# A minibinder interface with a Bacillales DUF2087 protein

The target was a DUF2087 domain-containing protein from Bacillales. Its site was a mostly helical surface, with contributions from strands and loops, where charged side chains lay among hydrophobic ones.

Target sequence: MSEQVNNDLTKDEKLKTSVLRNFITDQGSIKQLPSQLKKRLIVLEHIAAQIKPDQHYTEKEINDFIKPLHADYATIRRELYIHRFVNRDHEIYHVNDPSQWRDWRTLS

Starting minibinder, 76 residues: QSLYIPDAPPGDRREIERMFRKMLREIARVGREQARHNGDPRDAARITRNYAKLAVRELRKEALERFGVDPKVNLQ

Predicted complex (target, then binder):
């Protein structure tokens, strides 16, 4: 790859590492949801990566997954949906393929 | 936007109204965020509308569960 492409990947990796260090506790919970969209998408991606693929969750089940991570689970659940980390049909949720997830790397 | 609450005691009405105002602030936050950071206006509008639809559903569900009423919500 060209040096410019390699520098961009390293910059993205450094940003992701910094955001996760700053917003995730040592126990894996979320200190607070970031206010800046790019940082918030990084945290949401981290959460989405922990949801079992190929499994359907009732709204209660997805809430019970999120509650240990953050008290405002309904906001996180809605954010996961509107940024395409999960899909929703008749209150049943499943995590989408990562290719569908809103990509924070494409934000300015 | 409007909120119509049929036949609720004043205390319950005030709490549902507080929930509605909180919901409106959250929807407005999402709308501003999408306007600032989403380069596609149609997608920004779609995301904001989808967020609003879920938030309204949750407000109505909570009002029904806690107070036995189903408020009518119109966001336009």
């Amino acid at each position: 790859m060209s040096e410019q492409v390699n520098n961009d990947l390293t910059k993205d990796e450094k940003l992701k590492t910094s955001v996760l260090r700053n917003f995730i506790t040592d126990q894996g919970s979320i200190k607070q949801l970031p206010s800046q969209l790019k940082k918030r998408l990084i945290v949401l991606e981290h959460i989405a990566a922990q949801i079992k693929p190929d499994q359907h969750y009732t709204e209660k089940e997805i809430n019970d997954f999120i509650k240990p991570l953050h008290a405002d689970y309904a906001t996180i659940r809605r954010e996961l949906y509107i940024h395409r980390f999960v899909n929703r049909d008749h209150e049943i949720y499943h995590v989408n393929d990562p290719s569908q997830w809103r990509d924070w790397r494409t934000l300015s | 936007q409007s909120l119509y609450i049929p036949d609720a005691p004043p205390g319950d009405r005030r709490e549902i109204e507080r929930m509605f105002r909180k919901m409106l602030r959250e929807i407005a936050r999402v709308g501003r965020e999408q306007a600032r950071h989403n380069g596609d206006p149609r997608d920004a509008a779609r995301i904001t509308r989808n967020y609003a639809k879920l938030a309204v559903r949750e407000l109505r569900k909570e009002a029904l569960e806690r107070f036995g009423v189903d408020p009518k919500v119109n966001l336009q």

All structures and outcomes here came from computation, not from experiment. The binder faced the site with helices 1 and 2. Each mutant was made by swapping residues in the incumbent, the best design up to that point, and was then compared with it.

## Along both helices

The first mutant combined A55→I and E58→Q in helix 2. A55 had rested against target R78, while E58 had formed a salt bridge with target R77 near the like-charged target E59. The predicted effect on affinity was detrimental. No reliable pose emerged. A branched isoleucine may have crowded target R78, and glutamine lacked the charge for a salt bridge, but neither swap could be blamed alone.

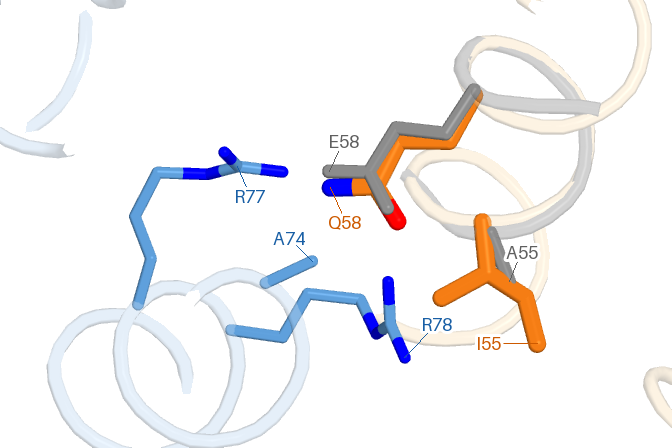
A55→I and E58→Q laid onto the incumbent's pose near target A74, R77 and R78, with old side chains gray, new ones orange and target residues blue. Dashes in these pictures mark polar contacts in a single prediction; only those that persist from model to model count as bonds in the text.

Next came E33→R in helix 1 with I47→F in helix 2. E33 had touched target L37 and paired with target R40, close to target E79, and I47 had leaned on target I82. With these swaps, predicted binding got worse. The binder could not be placed with confidence. Charge reversal beside target R40 was a plausible cause, as was extra bulk at target I82.

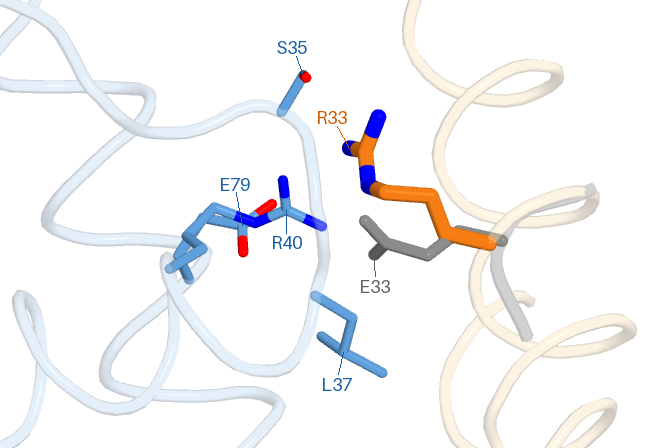
E33→R overlaid on the incumbent's pose, with target S35, L37, R40 and E79.

R29→Y replaced a helix 1 arginine that had bridged to target E79 while lying near the positive target R40. Against the target, this made for a worse predicted binder. Its placement was uncertain, so the cost could have come from the lost salt bridge or from fitting a rigid ring among charged neighbours.

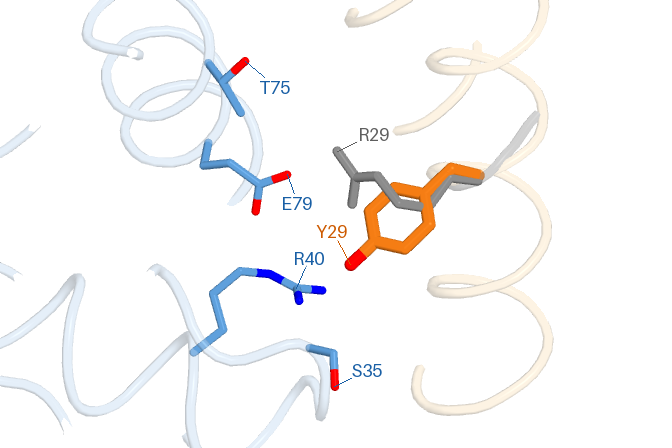
R29→Y set onto the incumbent's pose, with target S35, R40, T75 and E79.

E26→Q neutralized a helix 1 glutamate that had paired with target R78 but also sat near the acidic target D72. The incumbent was outperformed in predicted binding, and Q26 was carried forward. The amide hydrogen-bonded to target T75 and R78. In this background, it probably helped by keeping a polar link while easing repulsion from target D72.

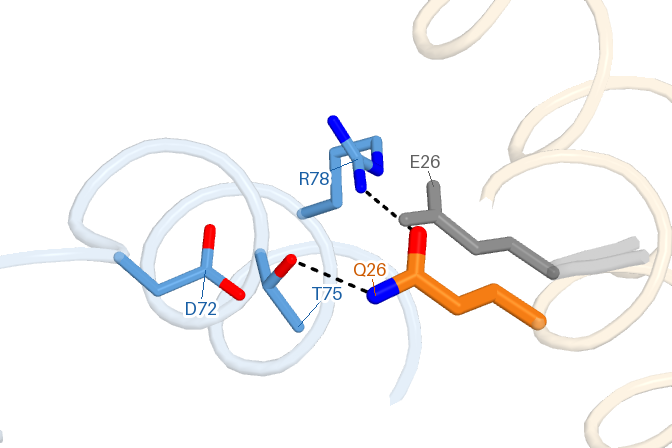
E26→Q beside target D72, T75 and R78.

K22→R, a turn earlier in helix 1, altered the salt-bridge partner of target D72. Set against the incumbent, the mutant was logged as a worse predicted binder. Arginine made the same bridge, so the contacts did not explain the drop.

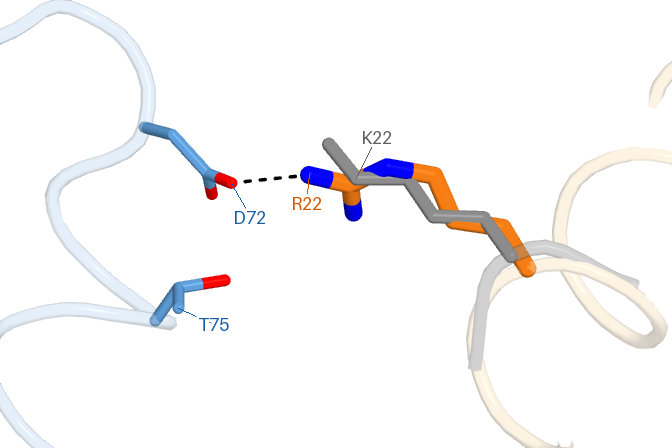
K22→R with target D72 and T75.

## Charged positions facing target R40, E59 and R77

E33→Q was paired with R57→H. E33 had contacted target L37 and R40, while R57, in helix 2, had bridged to target E59 and E91 near the positive target R77 and R88. This variant was predicted to bind the target far worse. It gave no dependable pose. Both swaps removed charges used in salt bridges, histidine being mostly neutral, and either may have contributed.

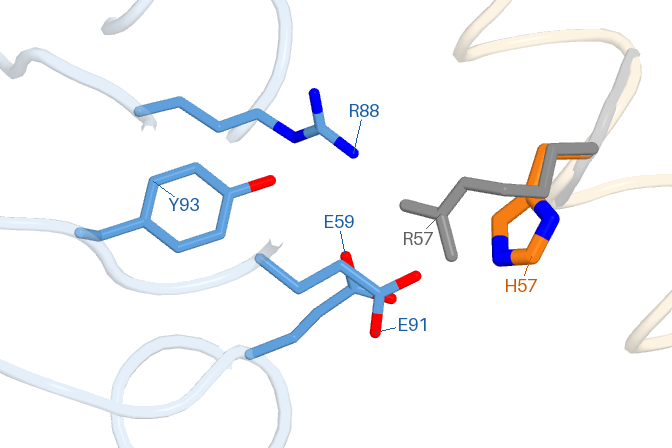
R57→H laid onto the incumbent's pose, with target E59, R88, E91 and Y93.

E58→Y put an aromatic ring where the incumbent's glutamate had formed salt bridges with target R77 and R78 and lain against the latter. The expected effect on affinity was strongly detrimental. The complex could not be modelled confidently. Those arginines probably favored an acidic partner, despite the nearby target E59.

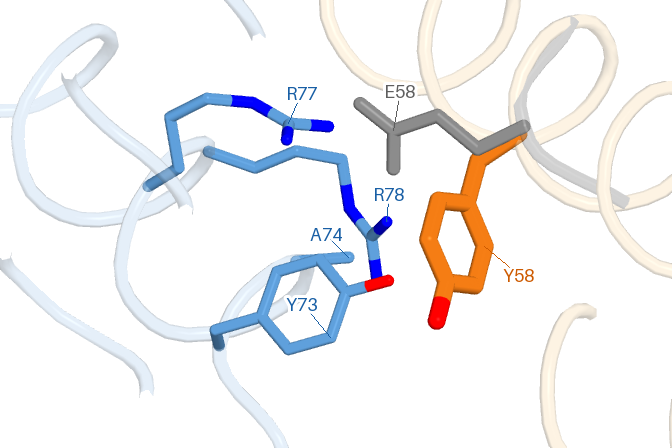
E58→Y overlaid on the incumbent's pose, with target Y73, A74, R77 and R78.

R57→K kept the positive charge that had linked target E59 and E91, on a shorter side chain. Here, modelled binding got worse. Lysine held target E91 and stayed near target R88, but no longer bridged to target E59. In this setting it seemed unable to span the acids as arginine's broad guanidinium group had.

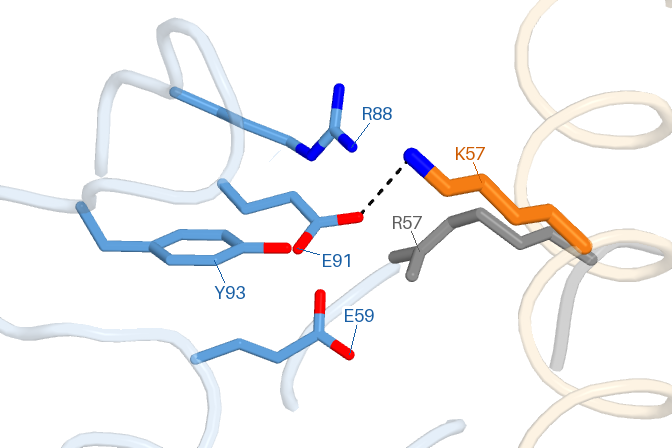
R57→K among target E59, R88, E91 and Y93.

E58→W exchanged the acidic partner of target R77 and R78 for tryptophan. The swap made for a far worse binder in the prediction. No trustworthy pose was found. As with tyrosine, a ring that could in principle stack on arginine appeared to be a poor substitute for a compact negative charge.

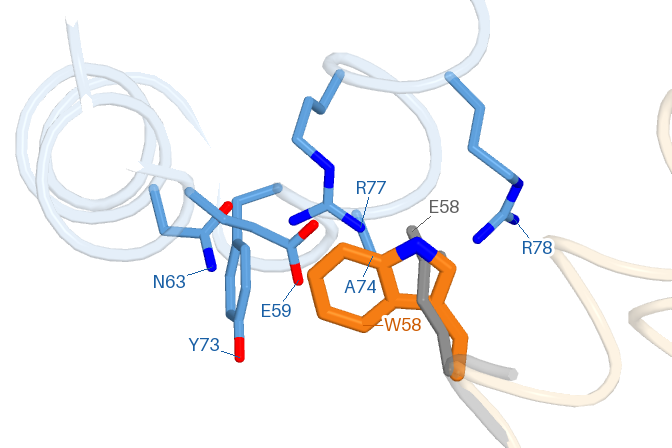
E58→W set onto the incumbent's pose, with target E59, N63, Y73, A74, R77 and R78.

R57→M placed a flexible, nonpolar chain where arginine had paired with target E59 and E91. The incumbent remained the better predicted binder. Methionine only grazed target R88, and binder L54 lost its packing against target Y81. Relief from the nearby positive charges apparently did not repay the lost contacts.

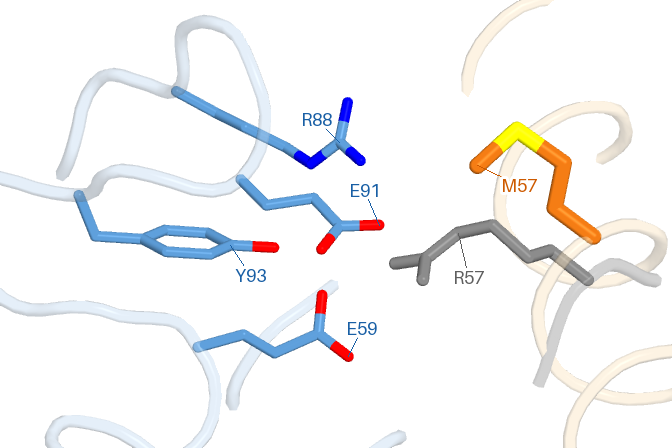
R57→M near target E59, R88, E91 and Y93.

E58→M and K61→Y came together in helix 2, where E58 had engaged target R77 and R78 and K61 had bridged to target E59. Relative to the incumbent, predicted binding came out far worse. The binder's position was left unresolved. Lost charge pairing was a likely reason, though the share of each swap was unknown.

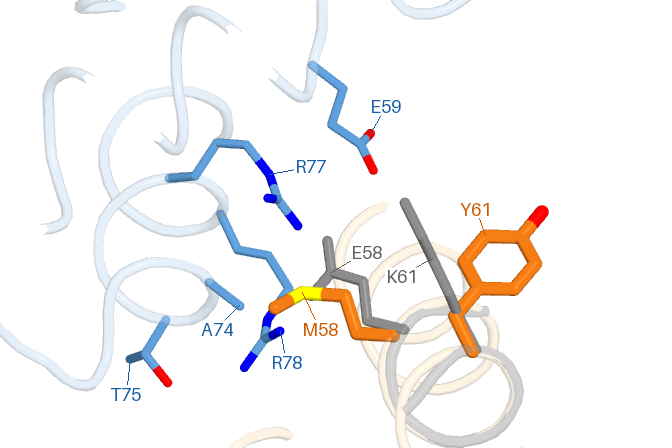
E58→M and K61→Y laid onto the incumbent's pose, with target E59, A74, T75, R77 and R78.

## Around target Y81, L37 and R78

N50→E added a negative charge to helix 2, at a position that had only brushed target Y81. The variant was predicted to bind the target far better and became the incumbent, carrying Q26 and E50. Glutamate also made only glancing contact with target Y81, so the contacts did not account for the gain. Longer-range attraction to the target's arginines was one possibility.

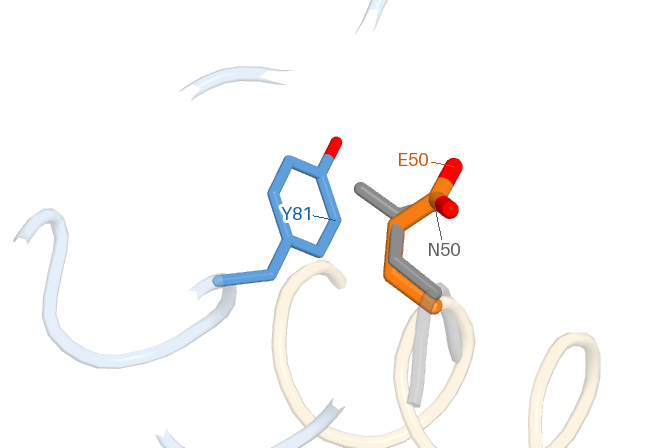
N50→E beside target Y81.

E33→D shortened the helix 1 acid that had lain against target L37 and paired with target R40. The computed effect on affinity was detrimental. Aspartate retained both interactions, leaving no evident cause, although its shorter reach may have made their geometry less favorable.

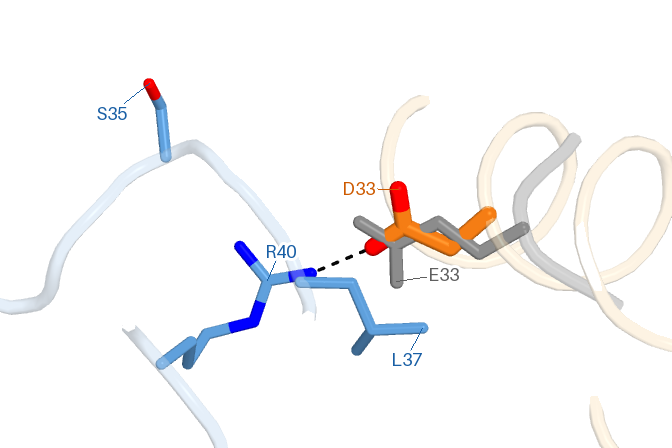
E33→D with target S35, L37 and R40.

E58→D was combined with V73→P in strand 2. In this incumbent, E58 had touched target A74 and bridged to target R77, while V73 had no lasting target contact. With this pair, predicted binding got better, and both swaps were carried forward. D58 bridged to target R77 and R78, still near target E59, and P73 made no steady contact. The shorter acid may have fitted the arginines better, but an effect of proline on the fold could not be excluded.

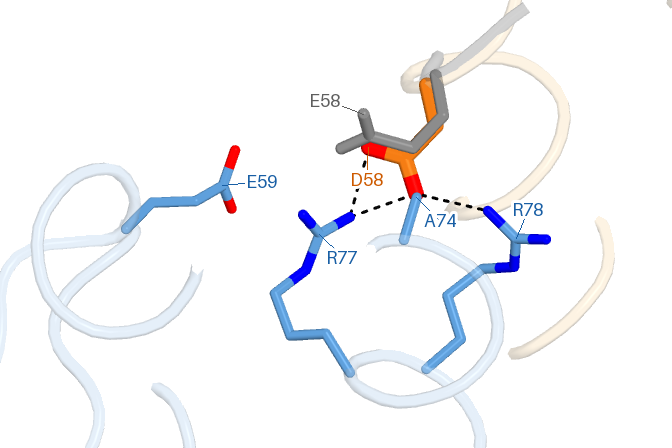
E58→D among target E59, A74, R77 and R78.

## Polar helix positions and the N-terminal strand

Q26→E restored the starting glutamate where glutamine had hydrogen-bonded to target T75 and R78 and nestled against the threonine. This made for an essentially unchanged predicted binder, and Q26 stayed. E26 merely skimmed target T75, without its earlier proximity to target D72 or its bridge to target R78. Glutamine's advantage therefore seemed to depend on the surrounding sequence.

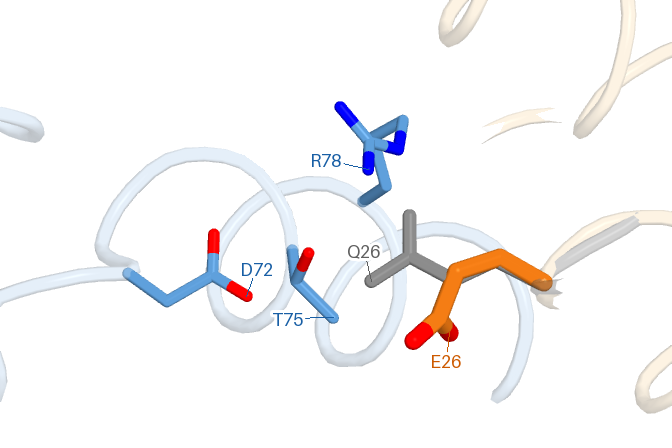
Q26→E near target D72, T75 and R78.

K53→R changed a helix 2 lysine that had no persistent contact with the target. The incumbent was roughly matched in predicted binding and was retained. Arginine approached the like-charged target R88 without finding a partner, which suggested a peripheral position able to take either basic residue.

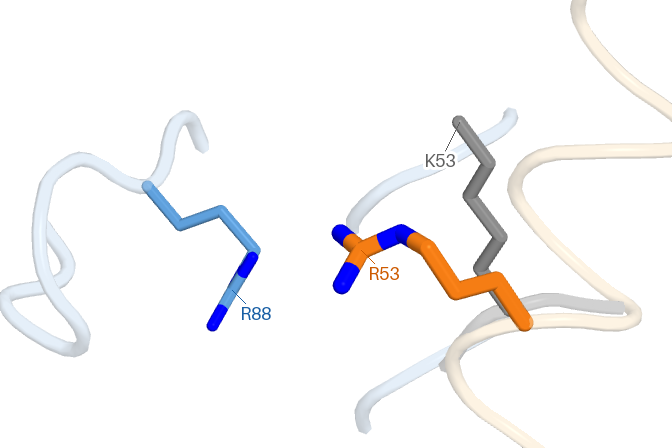
K53→R with target R88.

R29→S was tested with R57→Y. By then R29 only lay near target R40, without its bridge to target E79, while R57 still paired with target E59 and E91. Predicted binding was logged as about equivalent, and neither swap was kept. S29 had no stable contact, Y57 packed against and hydrogen-bonded to target E59, and binder H37 lost its contact with target L107. Tyrosine may have partly stood in for arginine while serine removed a repulsion, but the effects could not be separated.

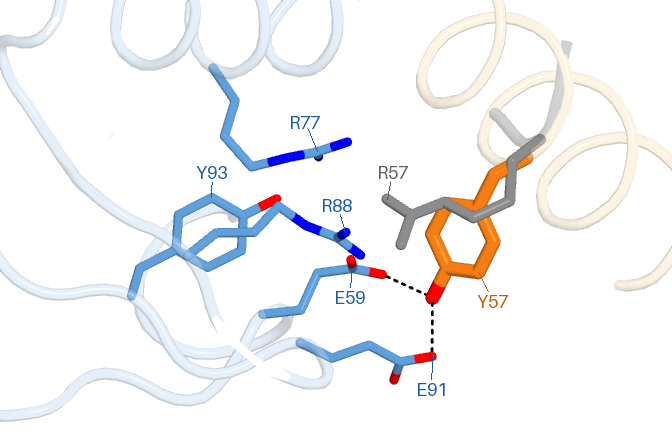
R57→Y among target E59, R77, R88, E91 and Y93.

Q1→L made the start of strand 1 hydrophobic, at a residue with no regular target contact. The variant was expected to bind about as well, and Q1 stayed. Leucine did not engage the target either. A hydrogen bond appeared between binder E50 and target Y81, but brought no evident benefit.

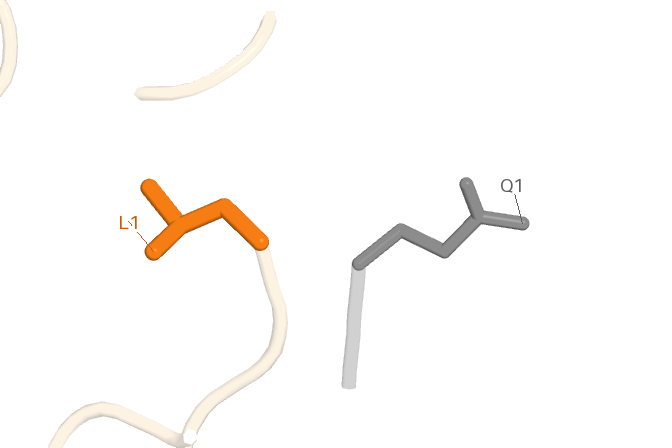
Q1→L, with no target residue close enough to be drawn.

R57→K was tried again, now alongside E50, D58 and P73, with the arginine still bridging target E59 and E91. Little or no effect on affinity was predicted, and R57 was retained. This time lysine reached both acids, while remaining near target R88. Keeping the link to target E59 may explain why a swap that had been costly earlier was tolerated here.

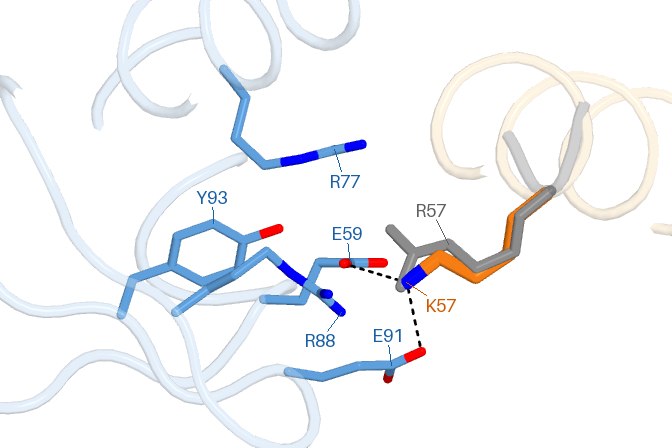
R57→K with target E59, R77, R88, E91 and Y93.

## The whole interface

The best design carried E26→Q, N50→E, E58→D and V73→P. It had a confidently modelled interface and was predicted to bind far better than the start.

Final sequence: QSLYIPDAPPGDRREIERMFRKMLRQIARVGREQARHNGDPRDAARITREYAKLAVRDLRKEALERFGVDPKPNLQ

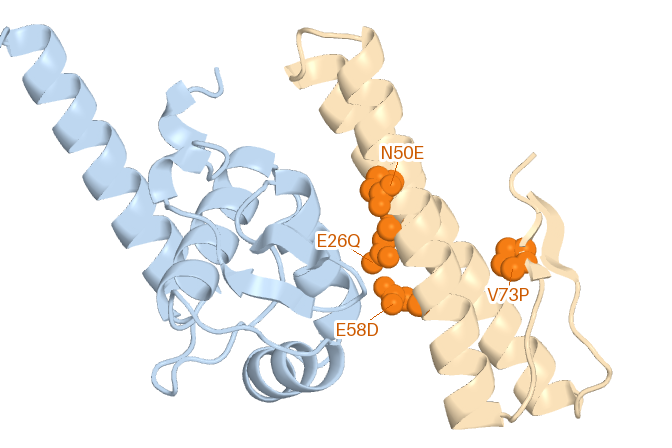
The whole final complex, with the target pale blue, the binder pale orange and the side chains that differ from the start as orange spheres.

The predictions favored a packed centre surrounded by matched charges. Binder V30, I47 and Y51 covered target I82, and binder Y51, L54 and A55 lay along target R78, with L54 also reaching target Y81 and R88. Hydrophobic or aromatic side chains appeared to suit these positions, though they were little explored. Enlarging I47 or A55 was tried only in double mutants, both of which lost ground.

On helix 2, the predictions favored an acid at position 58 facing target R77 and R78, and glutamate at 50, the single swap with the largest gain. Position 57 did best with a side chain that kept a polar link to target E59, most consistently arginine, and binder K61 also paired with target E59 and E91. On helix 1, the preferred residues were glutamate at 33 for target L37 and R40, and lysine at 22 for target D72. Glutamine at 26 was at least as good as glutamate.

The predictions argued against aromatic or other uncharged residues at 58, methionine at 57, tyrosine at 29, and shortening or removing the acid at 33, although some of that evidence came from paired swaps. Conserving charge alone did not guarantee the same predicted binding, since side-chain reach and the surrounding sequence also appeared to matter.